# Antibody Fv mutants against a molybdopterin synthase subunit

The target is the molybdopterin synthase sulfur carrier subunit from Gammaproteobacteria.

Target sequence: MACIKFFASLREQLKCAEMEIHIPSNADVTWLIEHLVSQHSDWQEALQRKDLLVAVNQTLCSKQAPISNTDEIALFPPVTGG

Starting Fv, numbered sequentially along each chain: VH: QVQLVQSGAEVKKPGSSVKVSCKASGGSSNDLGVSWVRQAPGQGLEWMGWIIPVIDVPNYAQKFQGRVIITADESSNTAYMELNSLKSEDTAVYYCAKGDESLYDEEDDDYNTGFAIWGQGTMVTVSS VL: DIVLTQTPLSLPVSLGDQASISCRSSQSLVNSNGNTLLHWYLQKPGQSPKLLIYKASNRASGVPDRFSGSGSGTDFTLKISRVEAEDLGVYFCSQDVYYDSITFGAGTKLELK

Folding the sequences together gives this model.
């Protein structure tokens, strides 16, 4: 199962710091976001913002990045501060 | 009040490396990015990259990809920037900088409020 | 990368003058959340940059109300209603629309005639 972590304002908005999710074959970050929203309809506003940042295994990447059950996936709002 | 304190000035030879530290104090959040920005004498500001300390996720400006290593030690609230293969053109003041959480507005839900907090700068001189 | 073009590069003034500095972007600075990610800094000689204006028009803490920022999309202006001696230095605009490319304008030096 992949480890999903939520940071900054996401952690407070979702009332969730982390969770584990089973990742099907050929899934990407877009699938993960859609899956999370399907399981938690009250998370839609927080997770479907276009400027959401994603890291897979400590590397920032696009929502088209492939994911697997061995991954650590971090989600956060824009946090450059710059 | 958050403060960023950087390590002291350095004089380096071409081909060597430098590592500059940036220690945050005053209750800084490790969820916000720490950026490194340099300024050659008499020149403008050039962003080098940033790191999110709590998850140790760096990102680099394309110009510095392969030469810069940005790291963080969450336990000491310290970020580091290492620049390798130094050339005379790398002579500059190196700043760390970050946003100020007090400027965050829940309505906007956007931490990109500019660099409100800057270190004092570290002069790195590269000369033979 | 988003290119920011500042004009003028040098702005000679007398104390008490109104000053106006332009920053033009090669593309829109409105992010997907509708925020305009254009910021202004002042750097005095021998000092670190200081944030003046964030998100185009918001004054940072402690910044006098003689400073105002305006504009949207690609064209931005910083105005100083009455220049004081402490306002002299180099002004930079910056943008952080994308996490992997933060850029600065080349700077505008505000200096006495």
């Amino acid at each position: 199962m992949a480890c999903i972590k939520f940071f900054a304002s996401l952690r407070e908005q979702l009332k969730c710091a982390e969770m584990e999710i089973h990742i099907p074959s050929n899934a990407d970050v877009t699938w993960l976001i859609e899956h999370l929203v399907s399981q938690h309809s009250d998370w839609q506003e927080a997770l479907q913002r276009k400027d959401l940042l994603v890291a897979v295994n400590q590397t920032l990447c696009s929502k088209q990045a492939p994911i697997s059950n061995t991954d650590e996936i971090a989600l956060f709002p824009p946090v450059t501060g710059g | 009040q958050v403060q960023l304190v950087q390590s002291g000035a350095e004089v380096k030879k071409p081909g060597s490396s430098v590592k500059v530290s940036c220690k945050a104090s005053g209750g800084s959040s490790n969820d916000l990015g720490v950026s490194w920005v340099r300024q050659a004498p008499g020149q403008g500001l050039e962003w080098m990259g940033w790191i999110i300390p709590v998850i140790d996720v760096p990102n680099y400006a394309q110009k510095f990809q392969g030469r810069v290593i940005i790291t963080a030690d969450e336990s000491s609230n310290t970020a580091y920037m290492e620049l390798n293969s130094l050339k005379s053109e790398d002579t500059a003041v190196y700043y760390c900088a970050k946003g100020d959480e007090s400027l965050y507005d829940e309505e906007d839900d956007d931490y990109n409020t500019g660099f409100a907090i800057w270190g004092q700068g570290t002069m790195v001189t590269v000369s033979s | 990368d988003i290119v920011l073009t500042q004009t003028p590069l040098s702005l000679p003034v007398s104390l008490g003058d109104q000053a106006s500095i332009s920053c033009r972007s090669s593309q829109s600075l409105v992010n997907s959340n509708g925020n305009t990610l254009l910021h202004w800094y002042l750097q005095k000689p021998g000092q670190s940059p200081k944030l003046l204006i964030y998100k185009a028009s918001n004054r940072a803490s402690g910044v006098p109300d003689r400073f105002s920022g305006s504009g949207s999309g690609t064209d931005f202006t910083l105005k100083i209603s009455r220049v004081e001696a402490e306002d002299l230095g180099v002004y930079f605009c910056s943008q952080d629309v994308y996490y992997d490319s933060i850029t600065f304008g080349a700077g505008t030096k505000l200096e006495l005639k």

All structures and binding effects described here come from computation, and none has been measured.

## The target's C-terminal tail and neighbouring loops

The CDR-H3 mutant VH Y111T/F115I is expected to be a weaker binder than the starting design. VH Y111 lies against target A8, S9, P77 and V79 and hydrogen-bonds to the target backbone, while VH F115 covers the terminal G81 and G82. The mutant cannot be placed reliably on the target. Losing the broad aromatic surfaces may be responsible, but the two mutations cannot be separated here.

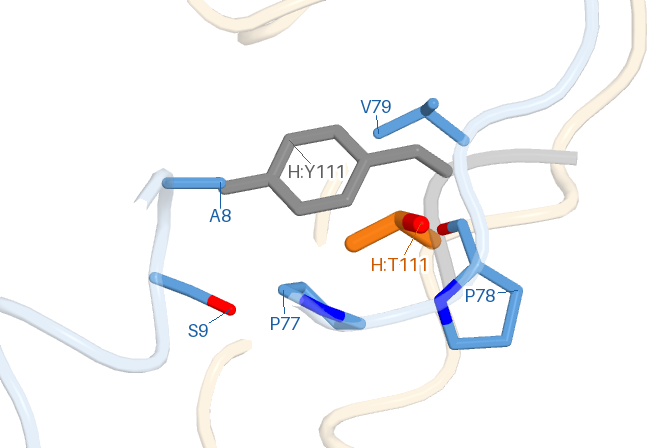
VH Y111T beside target A8, S9, P77, P78 and V79, with the old side chain gray, the new one orange and the target's residues blue. Each close-up shows one of several predicted models, with close polar atoms joined by dashes; a bond that most other predictions lack is treated as absent in the text.

VH G33E, in CDR-H1, is predicted to be harmful. The glycine forms a main-chain hydrogen bond with target V79, whereas the mutant has no well-defined binding mode. Such a close approach of two backbones probably leaves little room for a side chain.

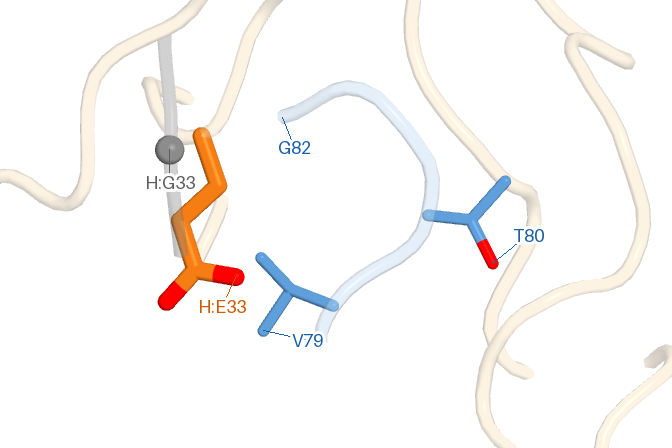
VH G33E near target V79, T80 and G82.

With VL S32R, in CDR-L1, predicted binding is reduced. The serine rests against target K50 and hydrogen-bonds to the backbone of D51. The mutant's placement is uncertain, but a long cation plausibly suits neither the available space nor the positive charges of target R49 and K50.

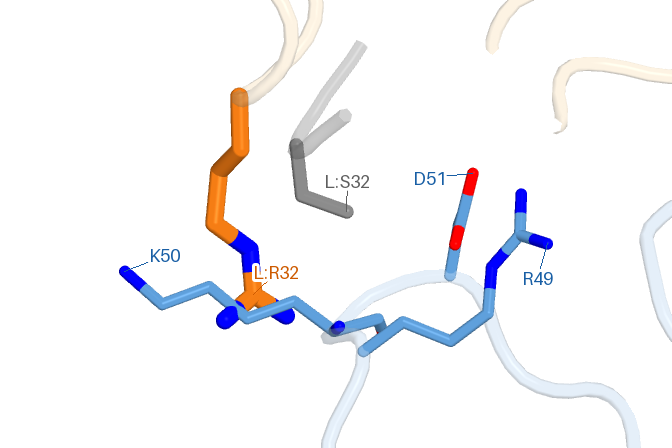
VL S32R, laid onto the earlier design's pose, near target R49, K50 and D51.

VH Y111M underperforms in silico and yields no dependable complex. This single mutation shows that the model is sensitive to the tyrosine itself. Methionine is hydrophobic, but it lacks both the flat ring that fits between target A8 and P77 and a hydroxyl to offer the S9 backbone.

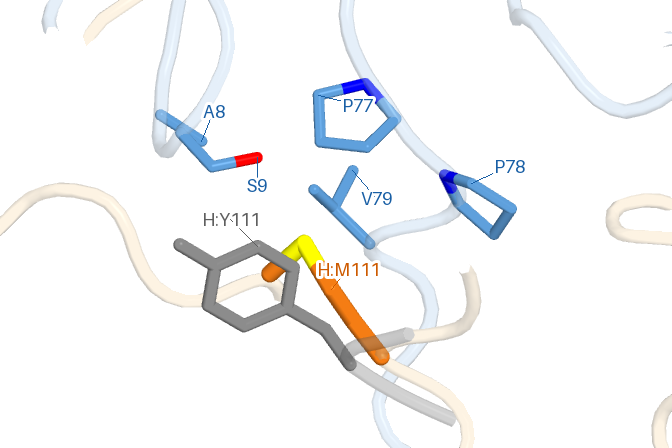
VH Y111M, laid onto the earlier design's pose, among target A8, S9, P77, P78 and V79.

VH D31V/F115L is expected to reduce affinity. VH D31, in CDR-H1, touches target A8 and forms a salt bridge with R11 that valine cannot make, and leucine offers target G81 and G82 less surface than phenylalanine does. The mutant's orientation is unresolved, and either change could be responsible.

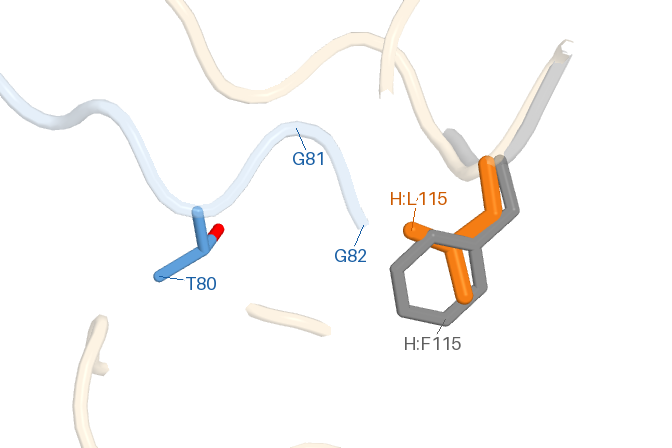
VH F115L, laid onto the earlier design's pose, beside target T80, G81 and G82.

The mutant combining VH G33V with VL D96Q is predicted to bind more weakly. Valine adds bulk where the VH backbone meets target V79, and glutamine replaces a CDR-L3 aspartate that hydrogen-bonds to target T80 and the G82 backbone. No reliable complex emerges. The result is consistent with crowding at VH 33, although the VL mutation may contribute.

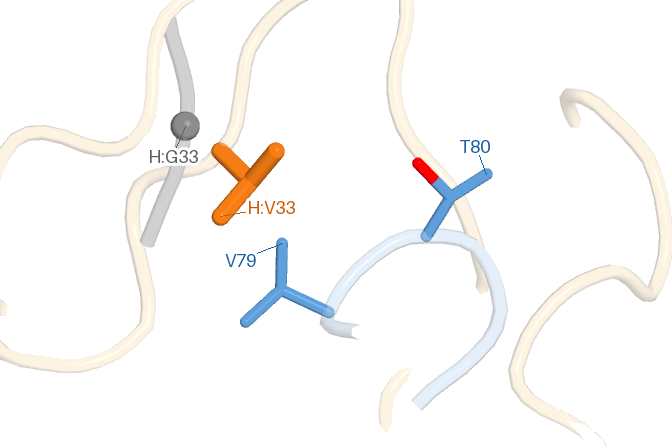
VH G33V near target V79 and T80.

## Charged surfaces around target D51 and R11

VL S32D is expected to enhance affinity, and the mutant becomes the current lead. The aspartate stays against target K50 but gives up serine's hydrogen bond to the D51 backbone, and VH D109 loses its packing against target R49. These contacts do not explain the gain. A small anion may simply complement the nearby positive charges, though no salt bridge to it appears.

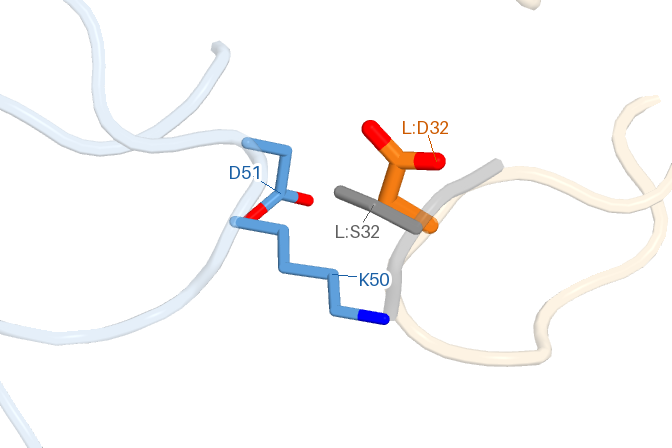
VL S32D beside target K50 and D51.

At the same position, VL D32W underperforms the current lead in silico. Tryptophan replaces the acidic group beside target K50 with a large neutral ring, and the binding mode becomes uncertain. Together with the arginine mutant, this suggests a site that prefers small side chains.

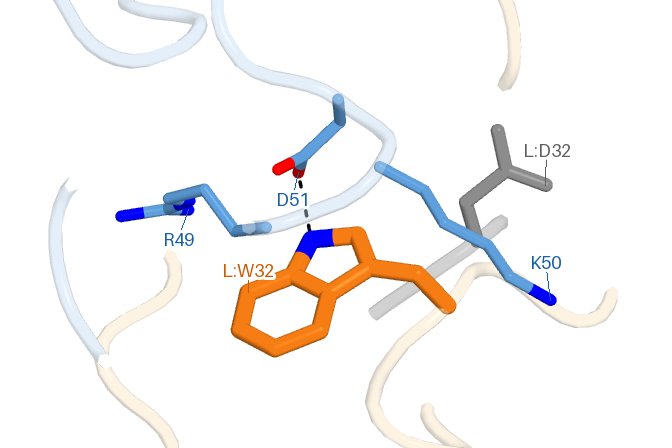
VL D32W near target R49, K50 and D51.

Predicted binding is improved by VH N112R, in CDR-H3. The asparagine hydrogen-bonds to target T80, whereas the longer arginine reaches D51 to form a salt bridge and lies against P78. The neighbouring VH D110 and Y111 also gain contact with target P78, while VL D96 loses packing against G82. A positive charge probably helps because target D51 sits close to the acidic VH D110. The mutation joins VL S32D in the current lead.

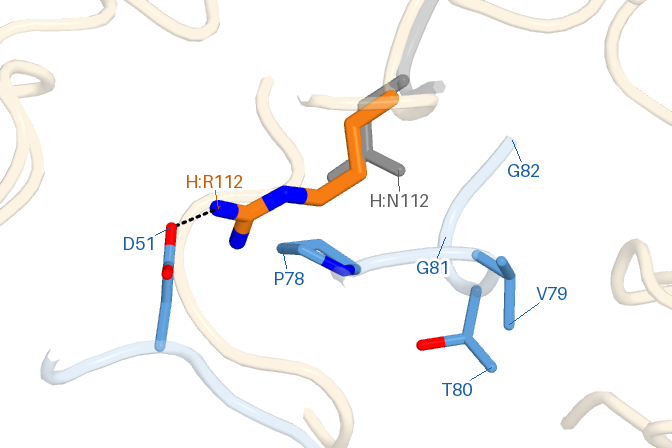
VH N112R with target D51 and the tail from P78 to G82.

VH D31E is predicted to be helpful and is also carried forward. Glutamate preserves the salt bridge with target R11, the packing against A8 and the hydrogen bond to the A8 backbone. It also touches target F7, so the extra methylene appears to add nonpolar contact without sacrificing the charge pair.

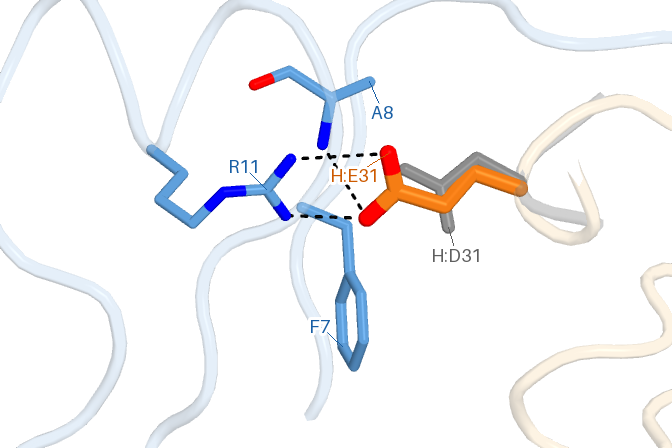
VH D31E beside target F7, A8 and R11.

VL N33Y, in CDR-L1, is expected to make a weaker binder than the current lead. The asparagine hydrogen-bonds to target D51, whereas tyrosine leans on R49 instead, and the bond from VL N31 to D51 disappears too. The new packing seems a poor exchange for polar partners around the target's aspartate.

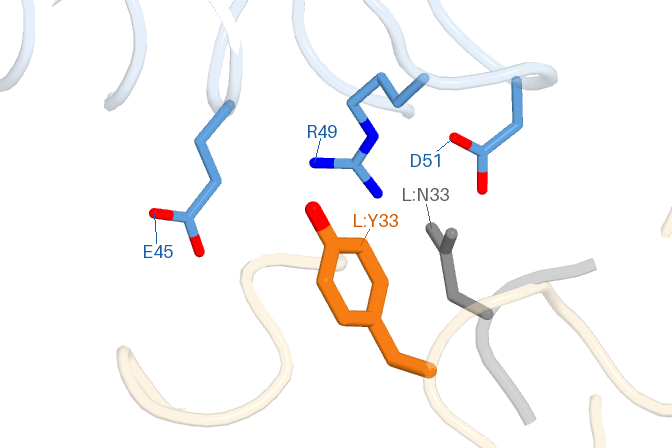
VL N33Y near target E45, R49 and D51.

## The hydrophobic face and the tail's surroundings

VH L32M/D56N outperforms the current lead in silico and replaces it. In CDR-H1, leucine packs against target V79 but methionine only grazes it, and CDR-H2 position 56 has marginal contact with target Q58 before and after. Elsewhere, VH R112 gains contact with target G81 and VL S94 bonds to the G82 backbone. Meanwhile, VH I55 loses its hydrogen bond to target Q58, and VH D110 and Y111 lose contacts with P78. The benefit may be indirect and cannot be assigned to either mutation.

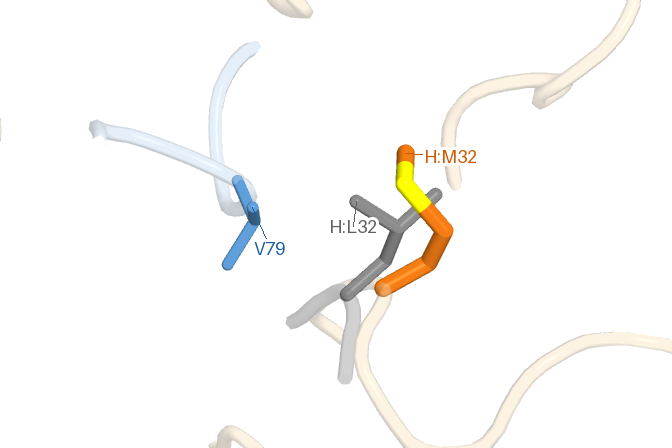
VH L32M beside target V79.

Pairing VH G99A with VL Y99H is expected to reduce affinity. VH 99, in CDR-H3, makes no consistent target contact as either residue. In CDR-L3, the tyrosine spans target L53 and L60, whereas the smaller, more polar histidine reaches only L53. VH G33 and I52 also lose their contacts with target V79, and VH E31 its packing on A8. New contacts from VH W50 to the tail and a restored bond from VH I55 to target Q58 apparently do not compensate.

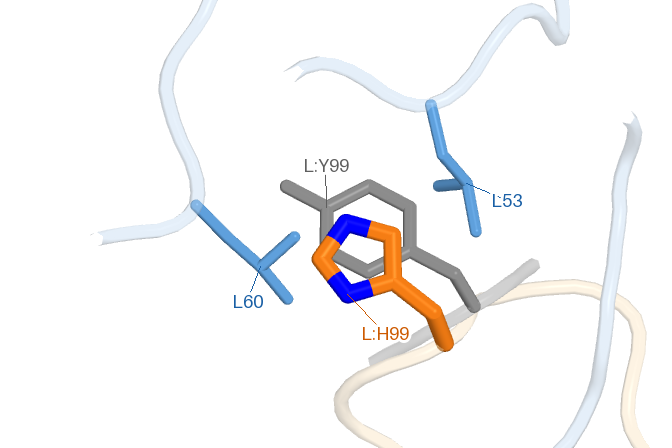
VL Y99H beside target L53 and L60.

VL I102L, in CDR-L3, leaves predicted binding essentially unchanged and is not adopted. Isoleucine only brushes target T80, G81 and G82. Leucine packs against G82, but VL H39 loses its own contact there, so one interaction seems to replace another.

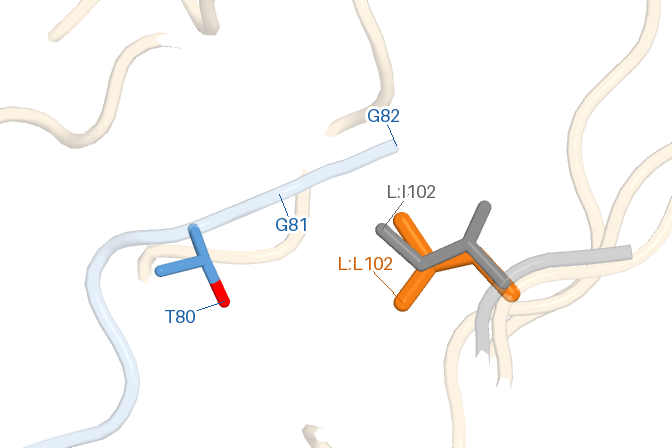
VL I102L near target T80, G81 and G82.

On its own, VH G99A is predicted to be harmless but brings no gain, so the current lead keeps glycine. The added methyl makes only glancing contact with target G81. This points to VL Y99H as the likely cause of the earlier double mutant's decline, although the two mutations could interact.

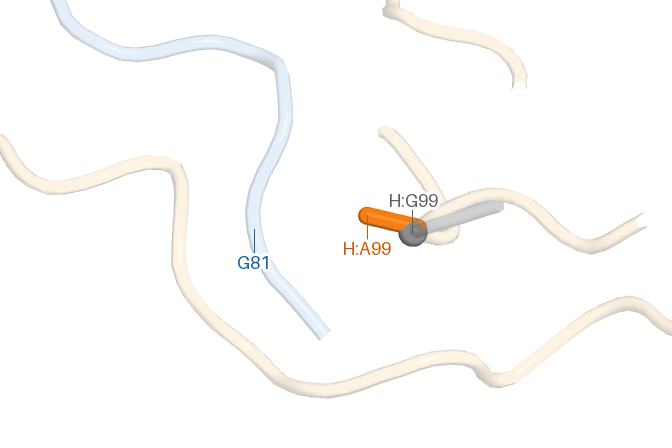
VH G99A near target G81.

VH I55L, in CDR-H2, performs about as well as the current lead in silico and is not retained. Both isomers pack against target F7 and F76, suggesting that this aromatic patch accepts either branching pattern.

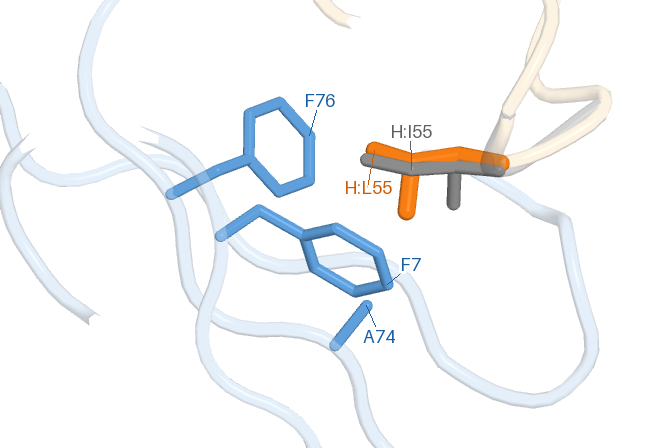
VH I55L beside target F7, A74 and F76.

## The overall interface

The best design carries VH D31E/L32M/D56N/N112R and VL S32D. It is expected to be a much stronger binder than the starting Fv, and its interface is modelled with confidence.

Final sequence: VH: QVQLVQSGAEVKKPGSSVKVSCKASGGSSNEMGVSWVRQAPGQGLEWMGWIIPVINVPNYAQKFQGRVIITADESSNTAYMELNSLKSEDTAVYYCAKGDESLYDEEDDDYRTGFAIWGQGTMVTVSS VL: DIVLTQTPLSLPVSLGDQASISCRSSQSLVNDNGNTLLHWYLQKPGQSPKLLIYKASNRASGVPDRFSGSGSGTDFTLKISRVEAEDLGVYFCSQDVYYDSITFGAGTKLELK

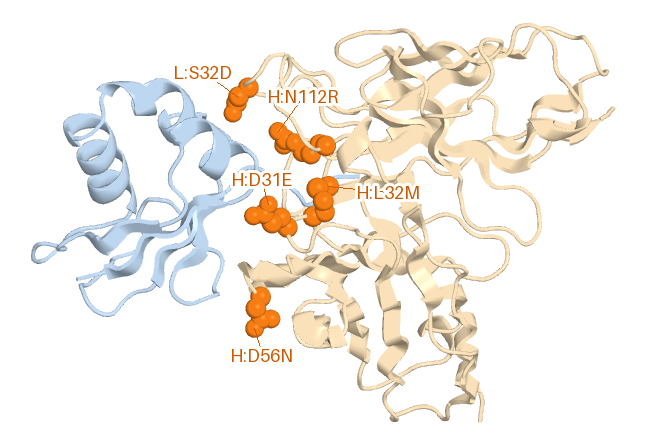
The final complex, with the target pale blue, the binder pale orange and the side chains that differ from the start as orange spheres.

The predictions favor a binder that closely surrounds the target's tail, P77 to G82. This means glycine at VH 33 for backbone pairing with V79, and tyrosine at VH 111 between the tail and the A8–S9 loop. VH W50, VH F115 and VL D96 also line the tail, though none is mutated alone. On the hydrophobic face, isoleucine or leucine at VH 55 suits target F7 and F76, and tyrosine at VL 99 covers target L53 and L60.

Around the charged loops, the predictions favor glutamate at VH 31 for target R11, a small acid at VL 32 beside K50, and arginine at VH 112 with asparagine at VL 33 for D51. VH D109 supplies a salt bridge to target R49. The changes to avoid are added bulk at VH 33 or VL 32, loss of the tyrosine at VH 111 and probably VL 99, and trading hydrogen bonds to target D51 for aromatic packing.